The starting design is a 90-residue minibinder that rests its second and third helices against an RNA-binding protein from Actinomycetes.

Target sequence: MDEYAWPTSAEVRDADVVRRSWAATVAALPVGARITGEIIGRQPFGVFIRIEGFPDAVGLAEITAMPLGTDLPALGARVSGEVFWHAHNHQVRIRLDEWREADE

Starting binder: SIPLRELLAGGSPGFQDEVREAIKVFDRMLEFKLLKSVQNMISVVEGMNSDTEEVKALKEILKSKSSISSVDGLKALVIEFRRGLGLPVQ

A model of the two together, with the target as the first chain:
Amino acid sequence: MDEYAWPTSAEVRDADVVRRSWAATVAALPVGARITGEIIGRQPFGVFIRIEGFPDAVGLAEITAMPLGTDLPALGARVSGEVFWHAHNHQVRIRLDEWREADE
Amino acid sequence: SIPLRELLAGGSPGFQDEVREAIKVFDRMLEFKLLKSVQNMISVVEGMNSDTEEVKALKEILKSKSSISSVDGLKALVIEFRRGLGLPVQ
Repeated sequence: MDEYAWPTSAEVRDADVVRRSWAATVAALPVGARITGEIIGRQPFGVFIRIEGFPDAVGLAEITAMPLGTDLPALGARVSGEVFWHAHNHQVRIRLDEWREADE
Repeated sequence: SIPLRELLAGGSPGFQDEVREAIKVFDRMLEFKLLKSVQNMISVVEGMNSDTEEVKALKEILKSKSSISSVDGLKALVIEFRRGLGLPVQ
């Protein structure tokens, strides 16, 4: 399914919860940390990820890391990747494994 | 516009860095033919530090441009972002 959707209200933690949890989130998910999760939102700029084990965090994988010739993952898809940045708006930025160029 | 250009050129270094990152996202959306409205750009700006007056002002400027919906108009707006930061417009 290629539809665009923001995360549902059931999947989006309250902004205050995300903000209050941010220090713990950063400590548990440092740059380089491996994650798995589910796509819960899909937008032209990237996909939102519910990170397994971290329900108070918001993950985002932006299209700036997406290779040409690929498409955004579908809502509900299971994904894996690596934390590469802690954004100022309290988003954990993810580089998806499926977006990495093969080591060729 | 004069207000967008002034906001960007006079912005703090951190704000300017965030705008440079947003421009990369805008360019990528154009490349994928996914930039369809100013709202798409506003959604990207919401990824910046939204507690600053600079980001709030940027969002308000973009909201004022919400009638722009053509590909050429959106490209021109991205060029305005580049001009505000003194970046190449090619």

On binder helix 2, V25 and M29 together cover target P44, F45, I63 and T64, while R28, E31 and F32 meet the target loop bearing M66 and L68. Binder L34 adjoins target P44. From helix 3, S43 and V44 lie against target F45, S43 also touches target W6, and the G47 backbone hydrogen-bonds to target N89. All structures and outcomes here are computed predictions rather than measurements.

## Trial 1: F32Y and M48R

Here F32Y and M48R are examined together, and predicted binding is greatly diminished. Binder F32 originally lies against target M66 and L68, and binder M48 grazes target N89. The variant cannot be placed reliably, so neither the added hydroxyl nor the new charge can be singled out.

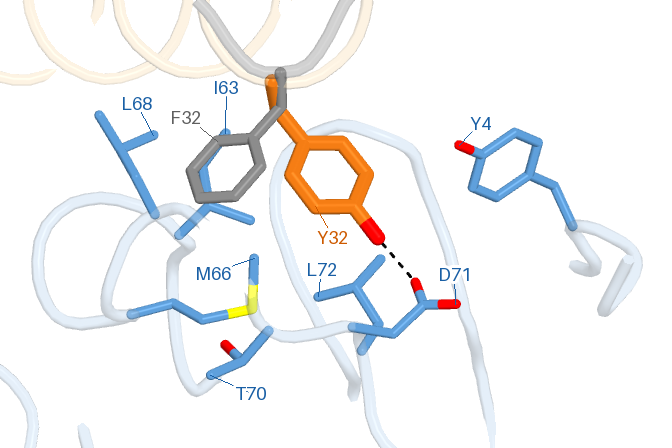
F32Y near target I63, M66 and L68, with the old side chain gray, the new one orange and target residues blue. Dashes in these pictures mark polar contacts in a single prediction; some don't hold up in repeat predictions, and the text doesn't count them.

## Trial 2: F32W

The F32W variant is predicted to bind far worse. No dependable binding arrangement emerges, suggesting that the surface at target M66 and L68 suits a phenyl ring better than the larger indole.

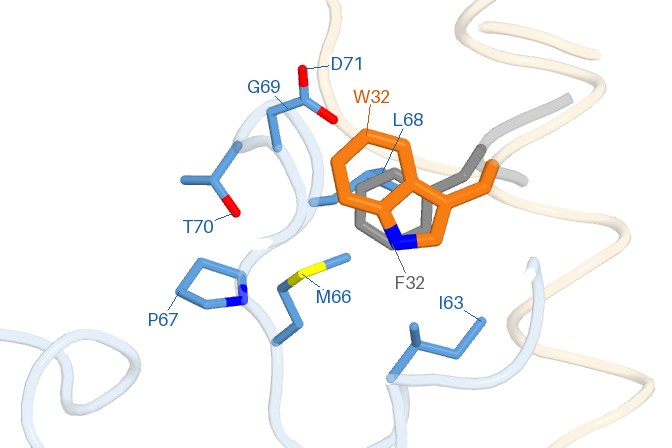
F32W beside target M66, P67 and L68.

## Trial 3: S43D

Given S43D, the model expects greatly improved binding. On helix 3, serine touches target W6 and F45, whereas aspartate touches only W6, so the contacts do not explain the gain. S43D is carried forward.

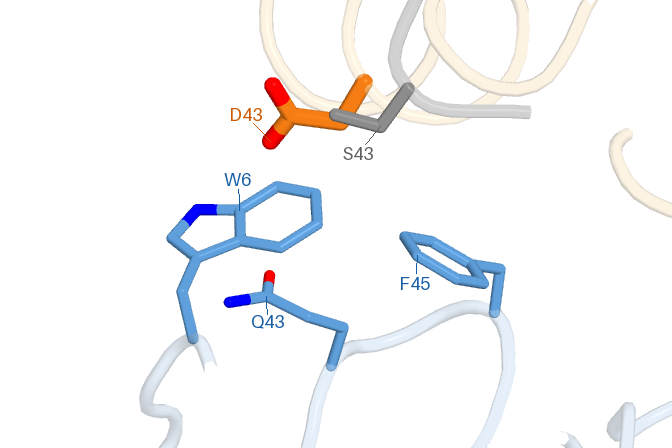
S43D beside target W6, Q43 and F45.

## Trial 4: D43E and G47A

Combining D43E with G47A diminishes predicted binding relative to the best design so far. Glutamate still meets target W6. Alanine adds contacts with target W6 and F45, and its backbone bonds to target Q91 instead of N89. Elsewhere, binder D17 reaches target H88 and binder M29 leaves target P44. Either enlarged side chain may disturb the seating of helix 3.

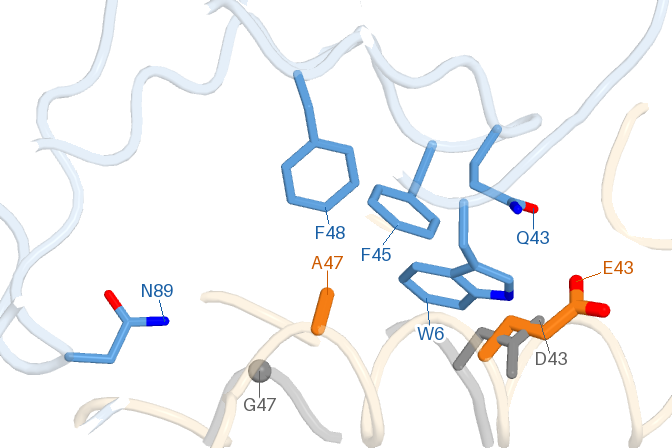
D43E and G47A near target W6, F45 and N89.

## Trial 5: R28D and F32L

For the variant with R28D and F32L, modelled binding is far worse, and its placement is uncertain. Binder R28 previously hydrogen-bonds to the backbone of target I63 and M66, while binder F32 covers target M66 through L68. Aspartate cannot donate those bonds and leucine offers less surface, so either could contribute.

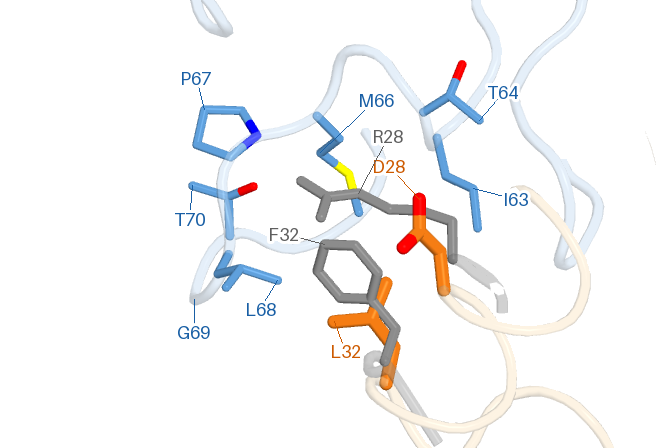
R28D and F32L near target I63, M66 and L68.

## Trial 6: K24N and D43S

Given K24N and D43S, weaker binding is expected. Binder position 24 still only brushes target T64, and position 43 keeps target W6. The contacts reveal little, but undoing the favorable S43D substitution is the likely cause.

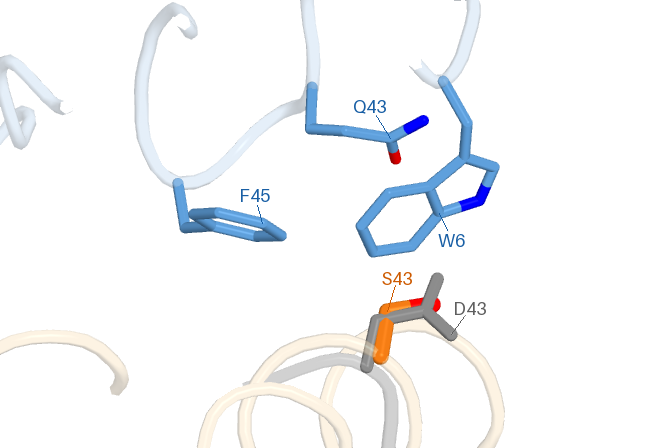
D43S beside target W6, Q43 and F45.

## Trial 7: K24E and F32R

Here K24E accompanies F32R, and computed binding is diminished. Binder position 24 remains marginal to target T64. The arginine lies along target I63, M66 and L68 and hydrogen-bonds to the target backbone at P67 and T70. These bonds may not repay the cost of drawing a charge out of water, although K24E could also be responsible.

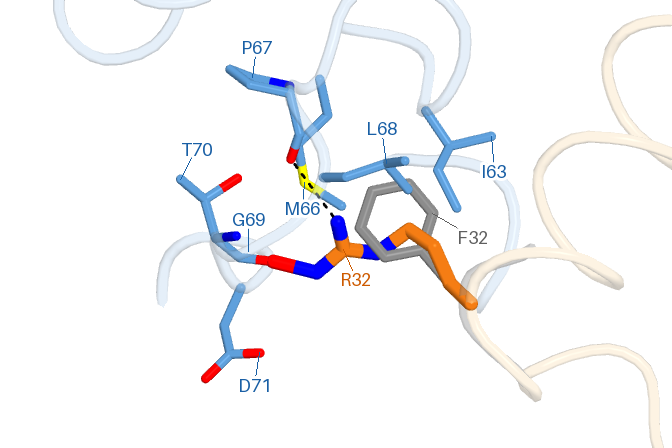
F32R near target M66, P67, L68 and T70.

## Trial 8: R28K and F32W

The variant with R28K and F32W is predicted to bind far worse. Lysine keeps the bond to the backbone of target M66 but not I63, and tryptophan meets the same loop residues as phenylalanine. The binder shifts, however, pulling its M29 off target P44, F45 and I63 and bringing its E21 near the like-charged target E62. This agrees with the result for F32W alone, though R28K may contribute.

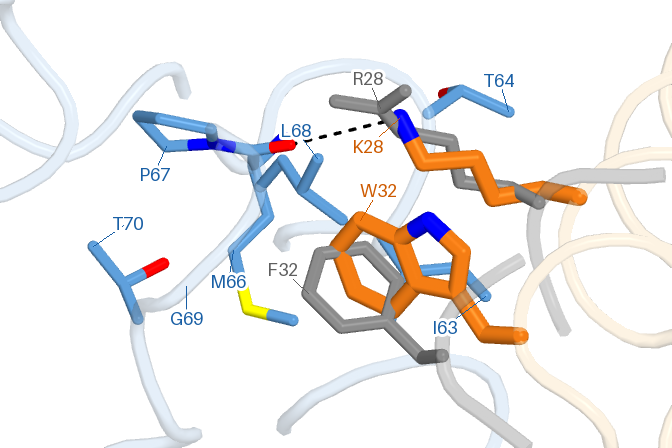
R28K and F32W near target I63, M66 and L68.

## Trial 9: D43K and G47S

With D43K and G47S, the model expects diminished binding. Lysine adds a hydrogen bond to target Q43, both new side chains touch target F45, and the serine backbone bonds to target Q91 as well as N89. These richer contacts leave the decline unexplained.

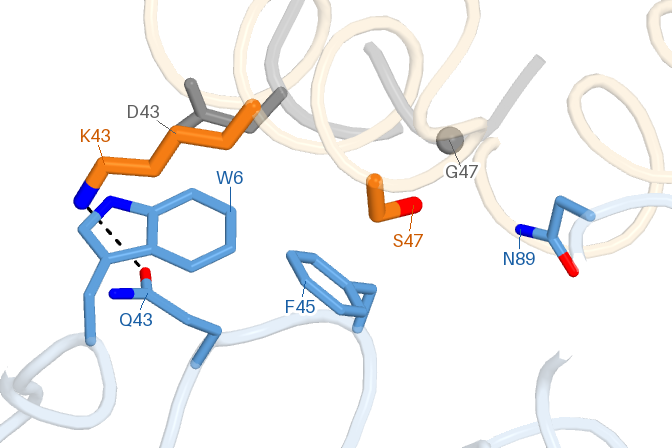
D43K and G47S near target W6, Q43, F45 and N89.

## Trial 10: D43W

When D43W is examined alone, predicted binding falls sharply. Tryptophan trades target W6 for F45, while binder L34 and N40 gain contacts with target Y4 and P44, respectively. A short acidic side chain appears to suit this position better than a bulky aromatic one.

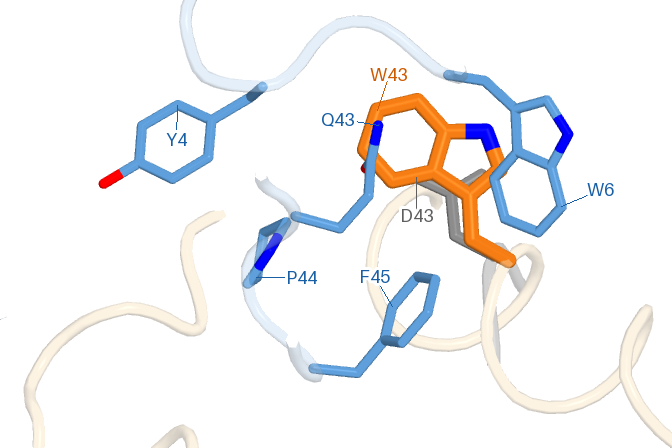
D43W near target Y4, W6, P44 and F45.

## Trial 11: K24R and N49F

For the variant with K24R and N49F, modelled binding is far better. Arginine, like lysine, only skims target T64, and binder loop position 49 goes from no stable contact to grazing target N89. Elsewhere, binder D17 gains a hydrogen bond to target H88, and binder E21 forms a salt bridge with target R93 despite nearing target E62. Binder G47 loses its bond to target N89. The benefit may therefore be indirect, and neither substitution can be credited alone. Both are carried forward with S43D.

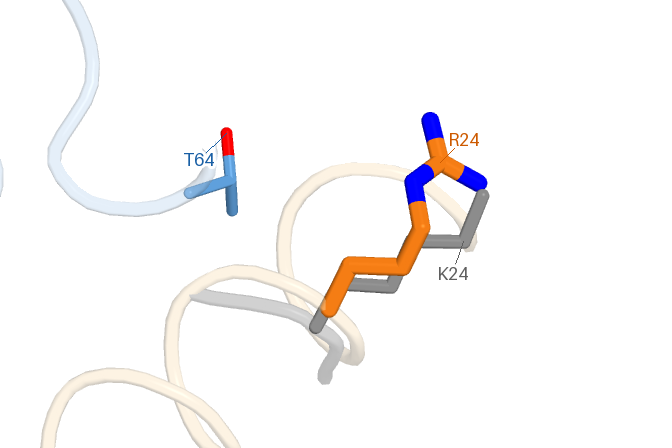
K24R beside target T64.

## Trial 12: E18Y and F32V

Given E18Y and F32V, binding is expected to be weaker than in the best design so far. Tyrosine loosens the helix 2 contact with target H88, and binder D17 and S50 lose their hydrogen bonds to that histidine. Valine scarcely reaches target I63 and L68 and loses M66, probably because it is too short. Either substitution could account for the decline.

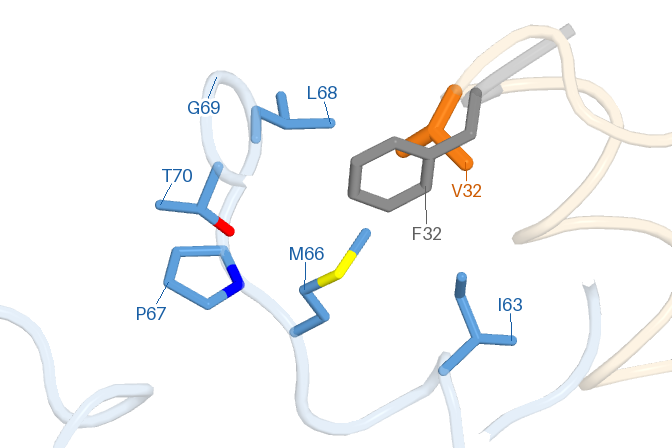
F32V near target I63, M66 and L68.

## Trial 13: G47Q

Here G47Q is examined, and it greatly diminishes predicted binding. Glycine offers only a backbone bond to target Q91, whereas glutamine also presses against target W6, F45 and F48 and adds a backbone bond to N89. Meanwhile, binder D17 and E18 lose target H88, and binder E46 loses target W6. Glycine plausibly allows a close approach that side chains obstruct, consistent with the alanine and serine variants.

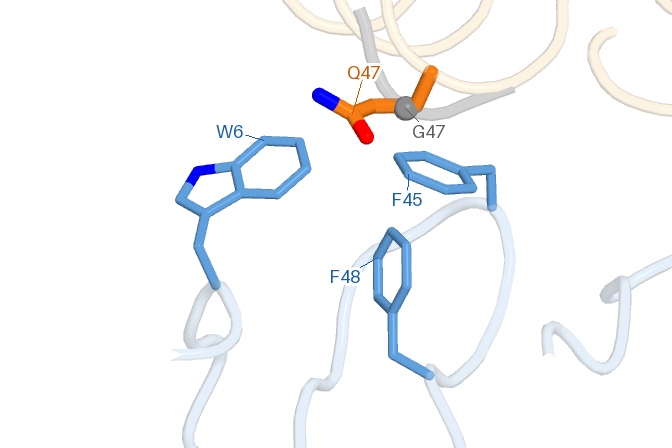
G47Q beside target W6, F45 and F48.

## Trial 14: M29W and D43M

The variant with M29W and D43M is computed to bind far worse. Tryptophan retains target P44, F45 and I63 and adds a bond to the P44 backbone, while methionine retains target W6. However, the binder's E21 salt bridge disappears, as do its R28 contact with target L68 and its L34 contact with target P44. Added bulk and the missing aspartate are both plausible causes.

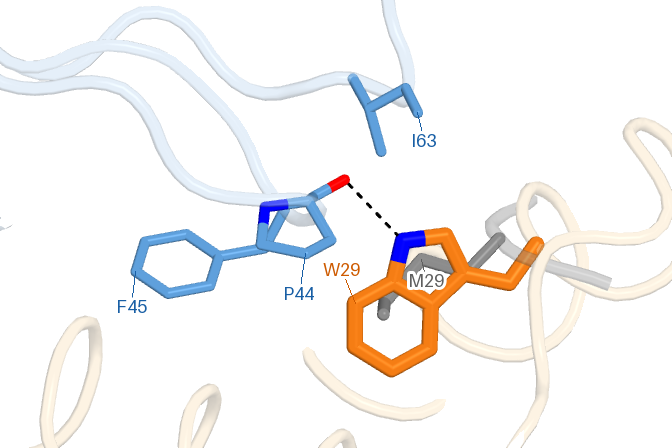
M29W beside target P44, F45 and I63.

## Trial 15: E31D

Given E31D, the model expects essentially unaltered binding. Both acids make only glancing contact from helix 2 with target L68, so their length probably matters little. Binder E31 is retained.

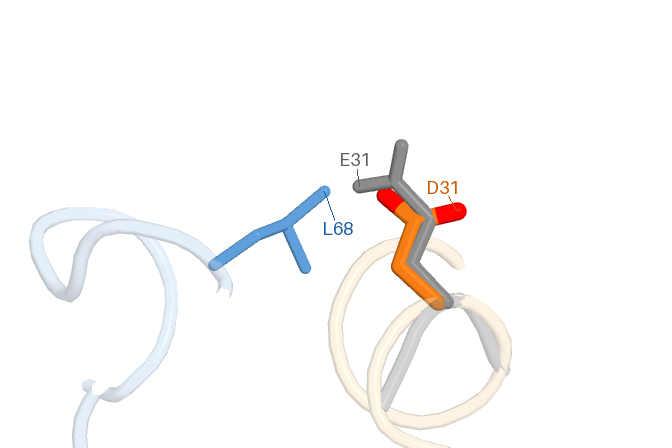
E31D beside target L68.

## Trial 16: R28M

Here R28M leaves predicted binding about the same. Methionine keeps target I63 and T64 but gives up target L68 and the bond to the M66 backbone. The long nonpolar stem common to both side chains may matter more than arginine's charged tip. Binder R28 is retained.

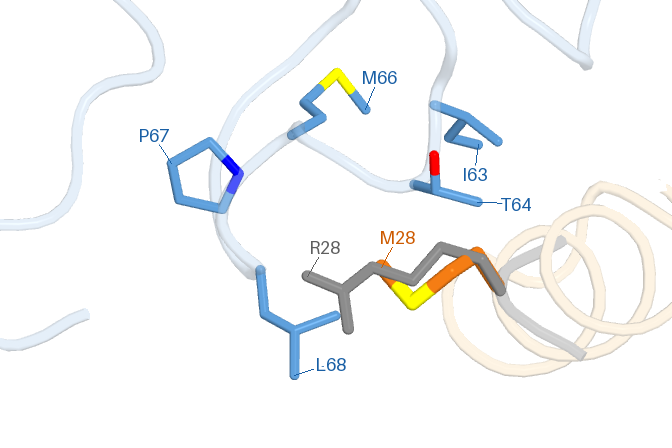
R28M near target I63, T64, M66 and L68.

## Trial 17: M48H

For the M48H variant, predicted binding is far worse. In the best design so far, binder M48 lies against target F45, L60 and E62, with backbone bonds to target N89 and R93. Histidine keeps the packing partners and adds a hydrogen bond to E62, but loses the bond to R93. Flexible, nonpolar methionine probably fits this partly hydrophobic site better than a rigid polar ring.

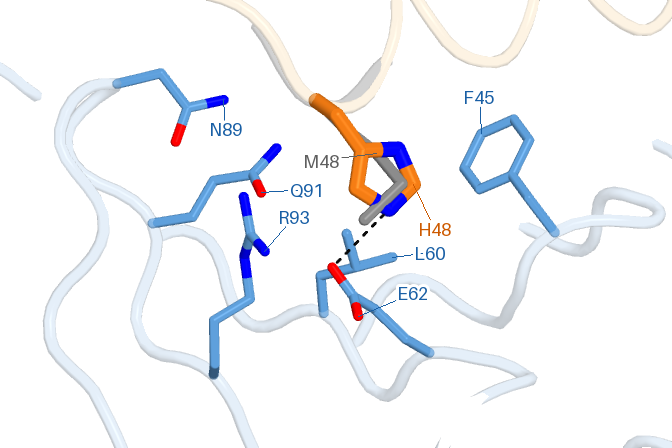
M48H near target F45, L60, E62 and R93.

## What the predictions favor

The best design overall carries K24R, S43D and N49F and is predicted to bind far better than the start, with a confidently modelled interface.

Final binder: SIPLRELLAGGSPGFQDEVREAIRVFDRMLEFKLLKSVQNMIDVVEGMFSDTEEVKALKEILKSKSSISSVDGLKALVIEFRRGLGLPVQ

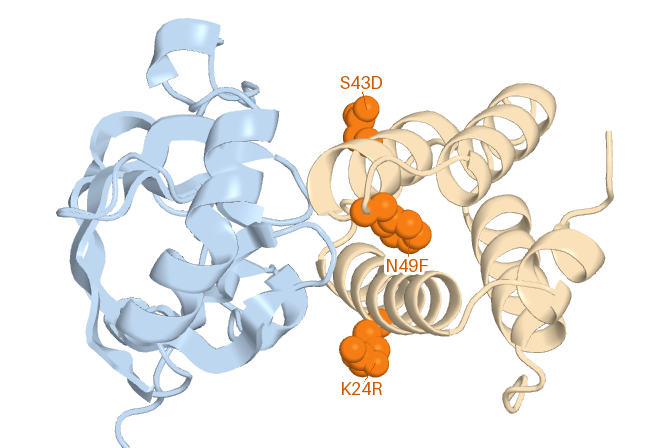
The final complex, with the target pale blue, the binder pale orange and the K24R, S43D and N49F side chains as orange spheres.

The predictions favor a nonpolar core of binder V25, M29, F32, L34, V44 and M48 over the target surface around P44, F45, I63 and L68. At its edge, binder D17, E18 and S50 engage target H88, and binder E21 pairs with target R93. Within the binder, single substitutions support phenylalanine at 32, a short acid at 43, glycine at 47 and flexible methionine at 48, while R24 and F49 are supported only as a pair. Position 28 accepts either long side chain, arginine or methionine, and position 31 accepts either acid.

The predictions disfavor tryptophan at binder position 32 or 43, glutamine at 47 and histidine at 48. More generally, they disfavor larger side chains that gain local contacts at the expense of the rest of the interface.